# Side-chain changes in a minibinder against a SnoaL-like domain-containing protein

The target is a SnoaL-like domain-containing protein.

Target sequence: MDLITTAEVEAAATRLMTAFAATNTDDYFDCFAPDATFVFHSEPDRLTSRGEYRALWQGWLEDGWRVAGCASSKAHIQIAGPTAVFSHDVKTVIDVAGTKETLHERETIIFTRTESGSVLAVHEHLSPAPASPKENS

Starting binder sequence: NINSENLSAKEKREIIFEALMKRHGADPDAFKKFLKEREAEDPEVKEFLRIFYGDDDVKVPLFYFFPVLRRLLRRFLKYIRKEEKNQ

In silico complex, binder last:
């Protein structure tokens, strides 16, 4: 199995972010391995599969939630053999029933090359970003 | 389409609450009663009620509020269906 490259991780992250920003369910969830796990600050427990997260996501859509914008910054890639740690700051605009909010978050996504040779996300950890360093007291 | 630029955090929470009640045909008073009956024993319910009845000093993002509200509403709707079946 060949090592994962920075270019492959950049392409995988771009595909994931593009699908997320478009609220494109099929394209977004195709970015994850079936057994991927997720830690979201909005959820009390770890999500233990892509299917579990997809069910939550579908419920959010049905209740009027969508992504209205998403911007990545400060991306950093750490290669560890067939696995990469992708981290970045995320500015997300969500829309819930016509009410918009901008979120500032930090996100870590673990990408790996699968047995089929595809690069997929196997874990995502999402946390609130701290306030600007100058604005922290 | 609501212009959210001038809405307070409390106003946004109230709009989302009302939208979900309407979407699911849920009685807001019955749902609030369901939550209050469970406040003492369920930390998630207790925290939700603190946030929902809080003013703008409660700085909880909608991305946190919406999923919690949705989880609690689904529990309520399941409870109502079970009570109707037992009638």
């Amino acid at each position: 199995m060949d090592l994962i490259t920075t270019a492959e991780v950049e392409a995988a992250a771009t595909r994931l972010m593009t699908a997320f920003a478009a609220t494109n369910t099929d394209d977004y969830f195709d970015c994850f391995a079936p057994d991927a796990t997720f830690v979201f600050h909005s959820e009390p427990d770890r999500l233990t599969s892509r299917g579990e997260y997809r069910a939550l996501w579908q419920g959010w859509l049905e209740d009027g939630w969508r992504v209205a914008g998403c911007a990545s910054s400060k991306a950093h890639i750490q290669i560890a053999g067939p696995t990469a740690v992708f981290s970045h700051d995320v500015k997300t605009v969500i829309d819930v029933a016509g009410t918009k909010e901008t979120l500032h978050e930090r996100e870590t996504i673990i990408f790996t090359r699968t047995e089929s040779g595809s690069v997929l996300a196997v874990h995502e950890h999402l946390s609130p970003a701290p306030a600007s360093p100058k604005e922290n007291s | 389409n609501i212009n959210s630029e001038n809405l307070s955090a409390k106003e946004k929470r109230e709009i989302i609450f009302e939208a979900l009640m309407k979407r699911h045909g849920a009685d807001p008073d019955a749902f609030k009663k369901f939550l209050k009956e469970r406040e003492a024993e369920d930390p998630e319910v207790k925290e939700f009620l603190r946030i929902f009845y809080g003013d703008d000093d409660v700085k909880v993002p909608l991305f946190y509020f919406f999923p919690v509200l949705r989880r609690l509403l689904r529990r309520f709707l399941k409870y109502i269906r079970k009570e109707e079946k037992n009638q």

All structures and outcomes described here are computed predictions, plausible but untested by experiment.

## The binder's fourth helix and N-terminal region

The first variant combines I2Y, F63I and P67A. Binder Ile2 lies in a loop with no steady target contact. In the fourth helix, Phe63 rests against target Trp60, Ile94 and Leu103, and Pro67 against target Ser42 and Trp60. The variant ranks far higher than the start, and all three changes are carried forward.

Tyr2 makes no lasting contact. Ile63 keeps target Ile94 and Leu103 and forms a backbone hydrogen bond to target Glu101, while Ala67 touches only Ser42. Replacing proline restores a backbone amide hydrogen and may let the helix settle better, although this variant cannot separate the three effects.

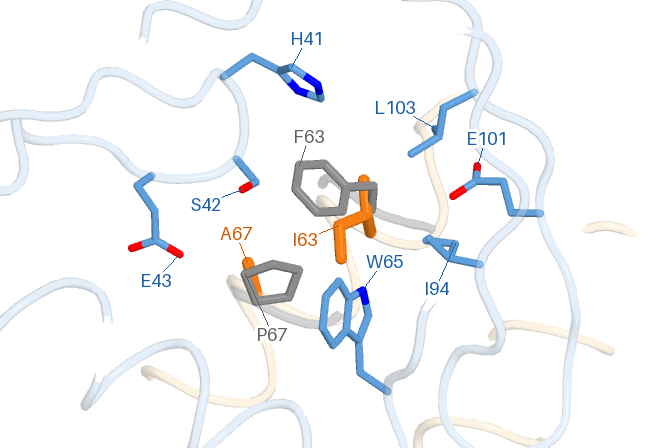
F63I and P67A, with old side chains in gray, new ones in orange, and target residues including Ser42, Ile94, Glu101 and Leu103 in blue. Here and below, any dashes link polar atoms that lie close in one sampled model; only those that persist from model to model count as bonds in the text.

Y2I and I80V change a loop residue and a fourth-helix residue, neither in steady contact with the target. Predicted binding is essentially unchanged, and the pair is not kept. Ile2 and Val80 also stay off the target, which suggests that Tyr2 contributes little to the earlier gain.

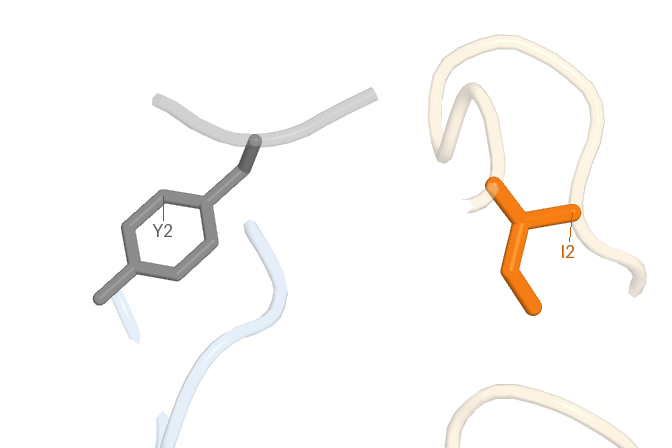
Y2I, with the old binder laid onto the new pose and no target residue close enough to draw.

R71N replaces a fourth-helix arginine that hydrogen-bonds to the backbone of target Ser42, forms a salt bridge with Glu43 and lies against Pro44. The variant ranks lower than the best design so far. Asn71 holds none of these contacts, probably because it is both short and uncharged.

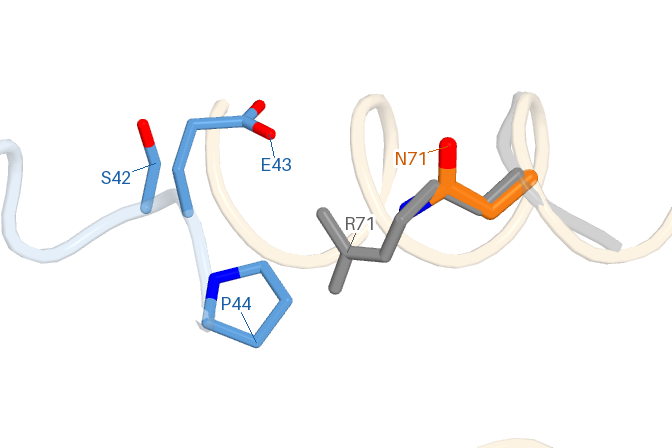
R71N beside target Ser42, Glu43 and Pro44.

The next variant joins R71K, at that same site, to the loop changes Y2F and S4T. Binder Tyr2 has no stable partner, and Ser4 touches target Thr99. Predicted binding is reduced. Phe2 stays free and Thr4 still meets Thr99, but Lys71 loses the target's Ser42 to Pro44 loop. A positive charge alone seems insufficient, perhaps because lysine lacks the reach and the multiple hydrogen-bond donors of arginine's guanidinium group, though the loop changes may also contribute.

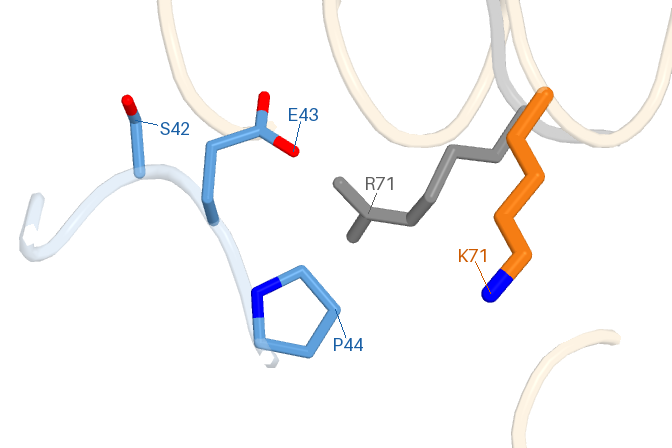
R71K with target Ser42, Glu43 and Pro44.

R71M exchanges the same salt-bridging arginine for a long, nonpolar side chain. It comes out behind in the prediction. Met71 finds no steady partner, so length without polar groups appears inadequate too, and Arg71 stays.

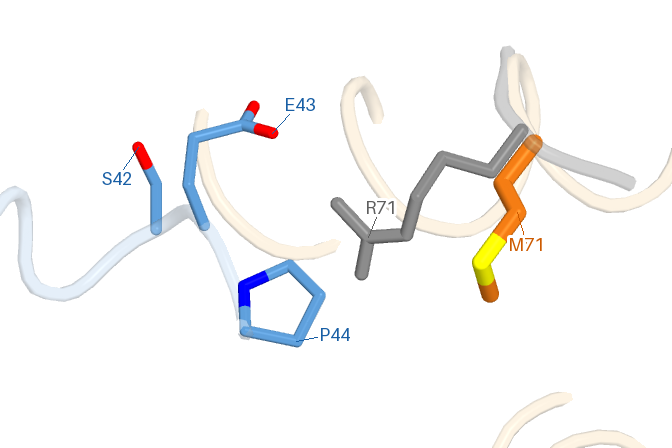
R71M near target Ser42, Glu43 and Pro44.

N1S, R23K and A67P come together. Binder Asn1 has no regular contact, Arg23 in the first helix leans on target Asp63, and Ala67 touches target Ser42. The combination is predicted to be damaging. Lys23 keeps Asp63 and adds a hydrogen bond to the backbone of target Glu62, and Pro67 still meets Ser42. However, binder Ile63 loses its backbone hydrogen bond to target Glu101, and binder Ile16 parts from target Ala97. Both contacts first appear alongside Ala67, which points toward the proline without proving it responsible.

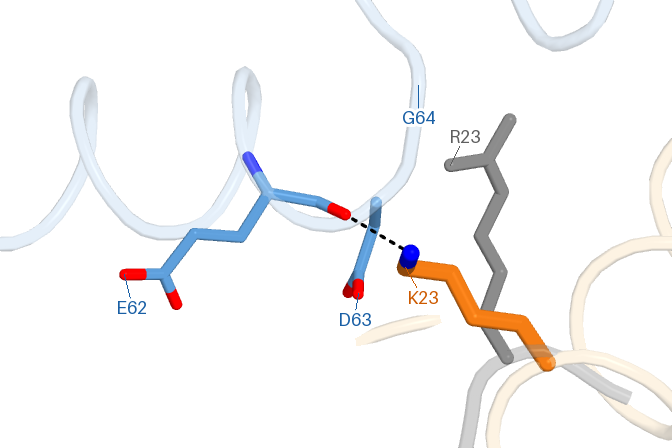
R23K beside target Glu62, Asp63 and Gly64.

## The hydrophobic surface around target Val96

F66M alters a fourth-helix residue whose ring nestles among target Trp60, Asp63, Trp65 and Val96. Predicted binding is greatly reduced. Met66 retains the tryptophans but loses Asp63 and Val96, and binder Arg70 comes away from target Trp60. A slender, flexible chain probably cannot fill the space that a broad ring occupies.

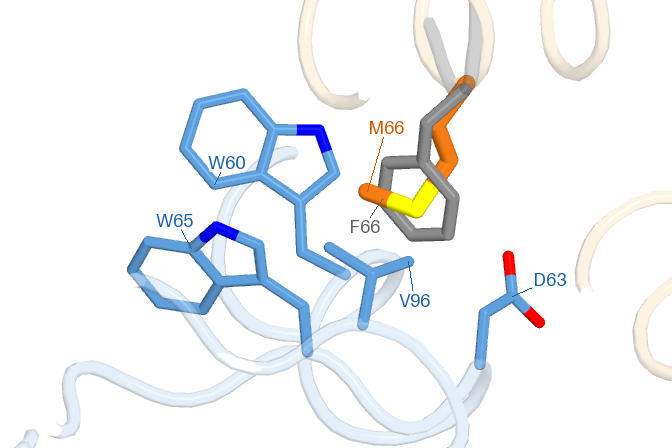
F66M among target Trp60, Asp63, Trp65 and Val96.

F66V puts a small, branched side chain in place of that same ring. This variant ranks far lower than the best design so far. Val66 reaches only target Val96. Taken with the methionine result, this suggests that the site needs the size and flat shape of Phe66 as well as its hydrophobicity.

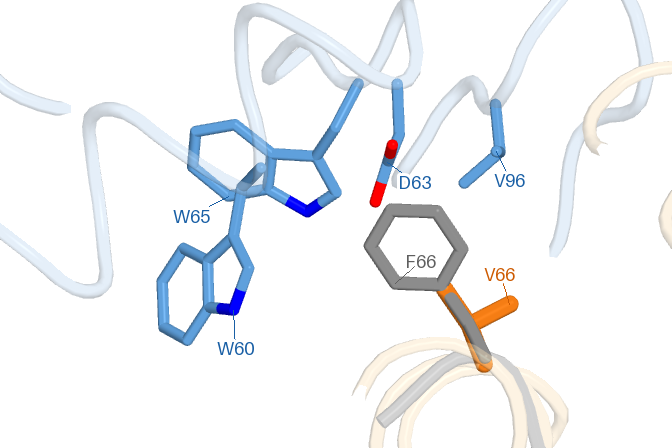
F66V with target Trp60, Asp63, Trp65 and Val96.

In the binder's first helix, I16W enlarges a residue that sits against target Val96 and Ala97. The change is predicted to be severely damaging. Trp16 touches target Val96, Thr99 and Glu101, and binder Lys12 gains a salt bridge with Glu101, but binder Leu62 and Ile63 both lose their backbone hydrogen bonds to that residue. The bulky indole probably disturbs the fit against the target strand, at a cost the new contacts do not repay.

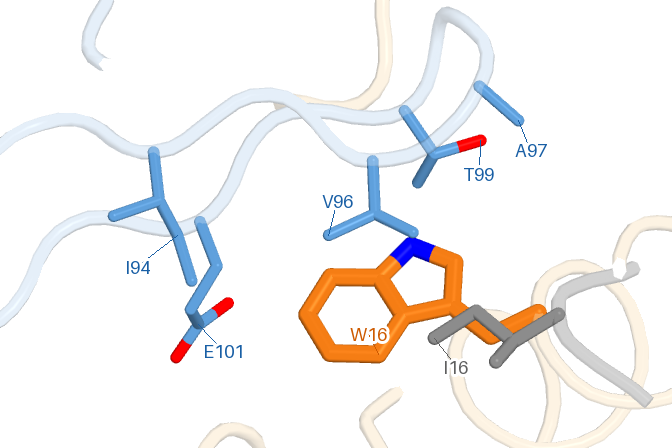
I16W beside target Ile94, Val96, Ala97, Thr99 and Glu101.

## The binder's periphery and the patch around target Trp60

D55G changes a binder loop and V68L the fourth helix, at positions with no steady target contact. The pair comes out ahead in the prediction and joins the best design so far. Neither new residue engages the target, so the contacts do not explain the gain. Glycine may ease a turn, and leucine generally suits a helix better than valine, but neither is tested alone.

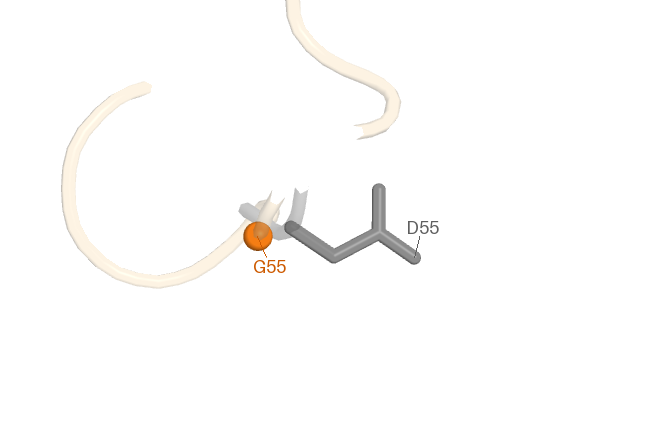
D55G, with no target residue near enough to be shown.

Y2M replaces the loop tyrosine, which in the updated design rests on target Gly98. The change is predicted to be tolerated, with no clear gain, and Tyr2 is retained. Met2 has no lasting contact, so the touch on Gly98 seems to matter little.

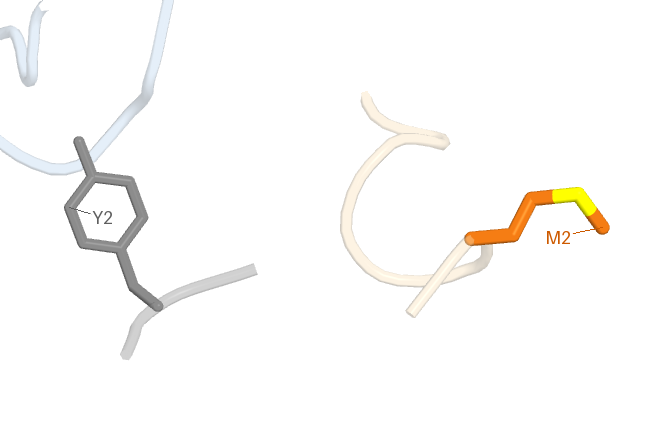
Y2M, with the old binder superimposed on the new pose and no target residue within drawing range.

I63F returns phenylalanine to a fourth-helix position where isoleucine contacts target Ile94 and Leu103 and bonds through its backbone to Glu101. Predicted binding is improved, and the change is kept. Phe63 touches target Ser42, Trp60, Trp65 and Ile94 while preserving the backbone bond. Binder Tyr64 also gains contact with Ser42 as Ala67 loses it.

The ring probably fits the tryptophan-lined surface more fully. The first variant may therefore owe its gain to P67A and rank higher despite F63I, which shows why changes made together are worth separating.

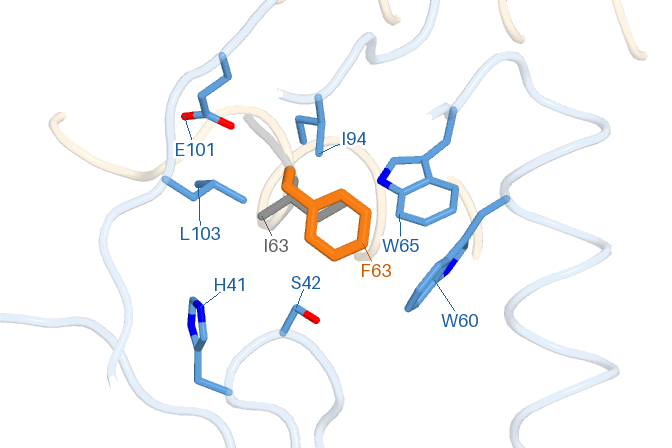
I63F among target residues including Ser42, Trp60, Trp65, Ile94 and Glu101.

D57K reverses the charge of a binder loop residue that has no consistent target partner. The variant ranks about level with the best design so far and is not adopted. Lys57 also stays clear of the target, which probably explains why either charge serves.

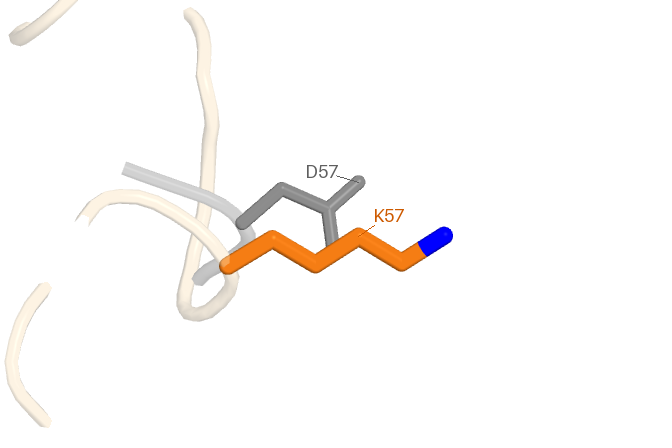
D57K, with no target residue close enough to appear.

## The interface edges near target Thr99 and Asp63

I16R introduces a charge where the first helix meets target Val96 and Ala97. It ranks lower. Arg16 keeps Val96 and hydrogen-bonds to target Thr99, including its backbone, but gives up Ala97, while binder Tyr64 loses target Ser42. As with tryptophan, a larger residue makes new contacts yet seems to fit less well than the compact, nonpolar isoleucine.

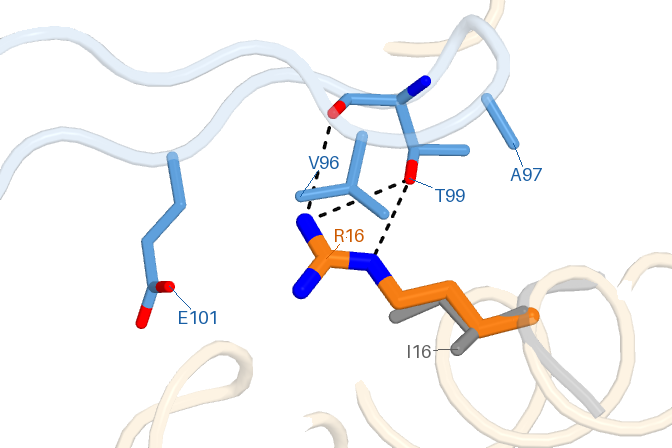
I16R beside target Val96, Ala97, Thr99 and Glu101.

Another variant combines Y2N, R70H and R71N. Binder Tyr2 now just grazes target Lys100. Arg70 lies along target Gly59, Trp60 and Asp63, forming a salt bridge with the aspartate, and Arg71 holds the target's Ser42 to Pro44 loop. Predicted binding is reduced.

Asn2 is free of the target, His70 keeps Gly59 and Trp60 and hydrogen-bonds to Asp63, and Asn71 hydrogen-bonds to Glu43. Binder Arg74 picks up salt bridges with target Glu62 and Asp63 and a hydrogen bond to the Gly59 backbone. These apparently do not make up for the original arginines, although the share of each change is unknown.

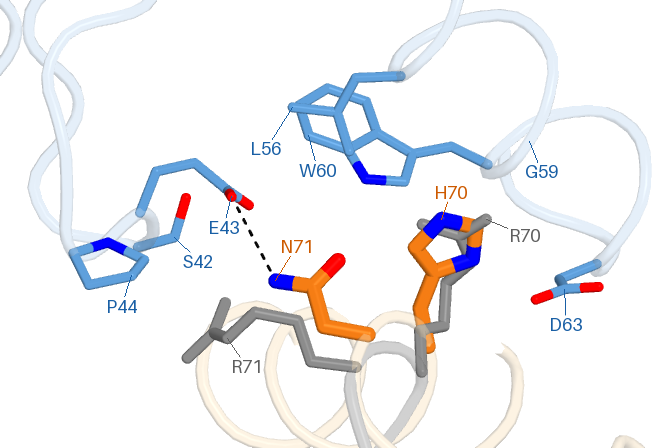
R70H and R71N with target residues including Ser42, Glu43, Pro44, Gly59, Trp60 and Asp63.

R70L alone replaces the arginine that spans target Gly59, Trp60 and Asp63. It comes out behind in the prediction. Leu70 touches only Asp63 and cannot pair with its charge, so the loss probably reflects both the missing salt bridge and the shorter reach.

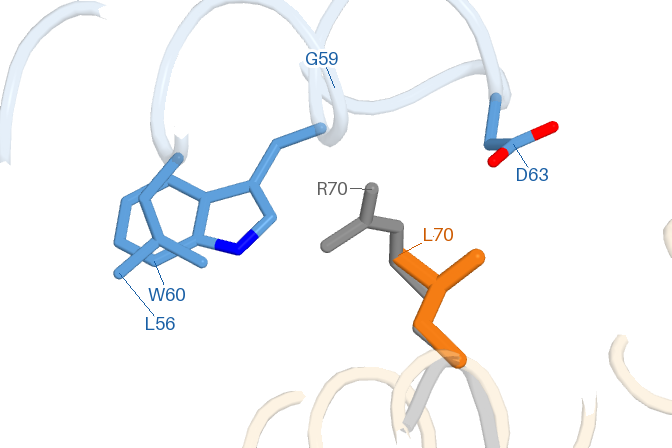
R70L near target Leu56, Gly59, Trp60 and Asp63.

## The whole interface

The best design overall carries I2Y, D55G, P67A and V68L, and ranks far higher than the start in the prediction.

Final binder sequence: NYNSENLSAKEKREIIFEALMKRHGADPDAFKKFLKEREAEDPEVKEFLRIFYGGDDVKVPLFYFFALLRRLLRRFLKYIRKEEKNQ

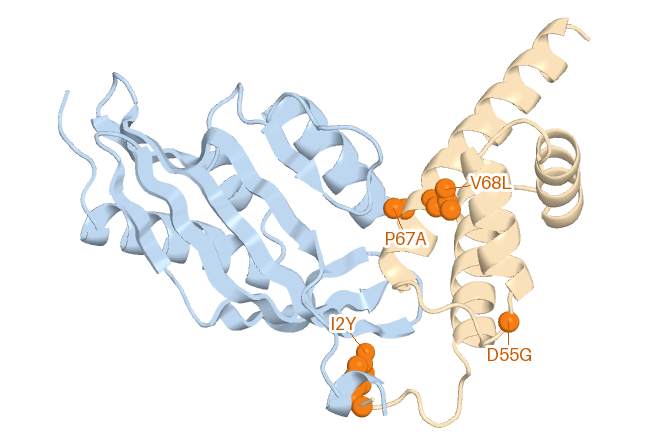
The final complex, with the target in pale blue, the binder in pale orange and the side chains that differ from the start as orange spheres.

The predictions favor an aromatic center on the binder, with Phe63 and Phe66 covering target Trp60, Trp65, Ile94 and Val96. Beside it, they favor a compact, nonpolar Ile16 against target Val96 and Ala97, and intact backbone hydrogen bonds from binder residues 62 and 63 to target Glu101. Arginine is preferred at binder positions 70 and 71, where it pairs with target Asp63 and Glu43, respectively. Ala67 and the Gly55 and Leu68 pair are supported only in combinations, while binder positions 2, 57 and 80 tolerate the substitutions tried.

The predictions argue against shrinking either phenylalanine, enlarging Ile16, replacing either arginine and, less certainly, placing proline at binder position 67.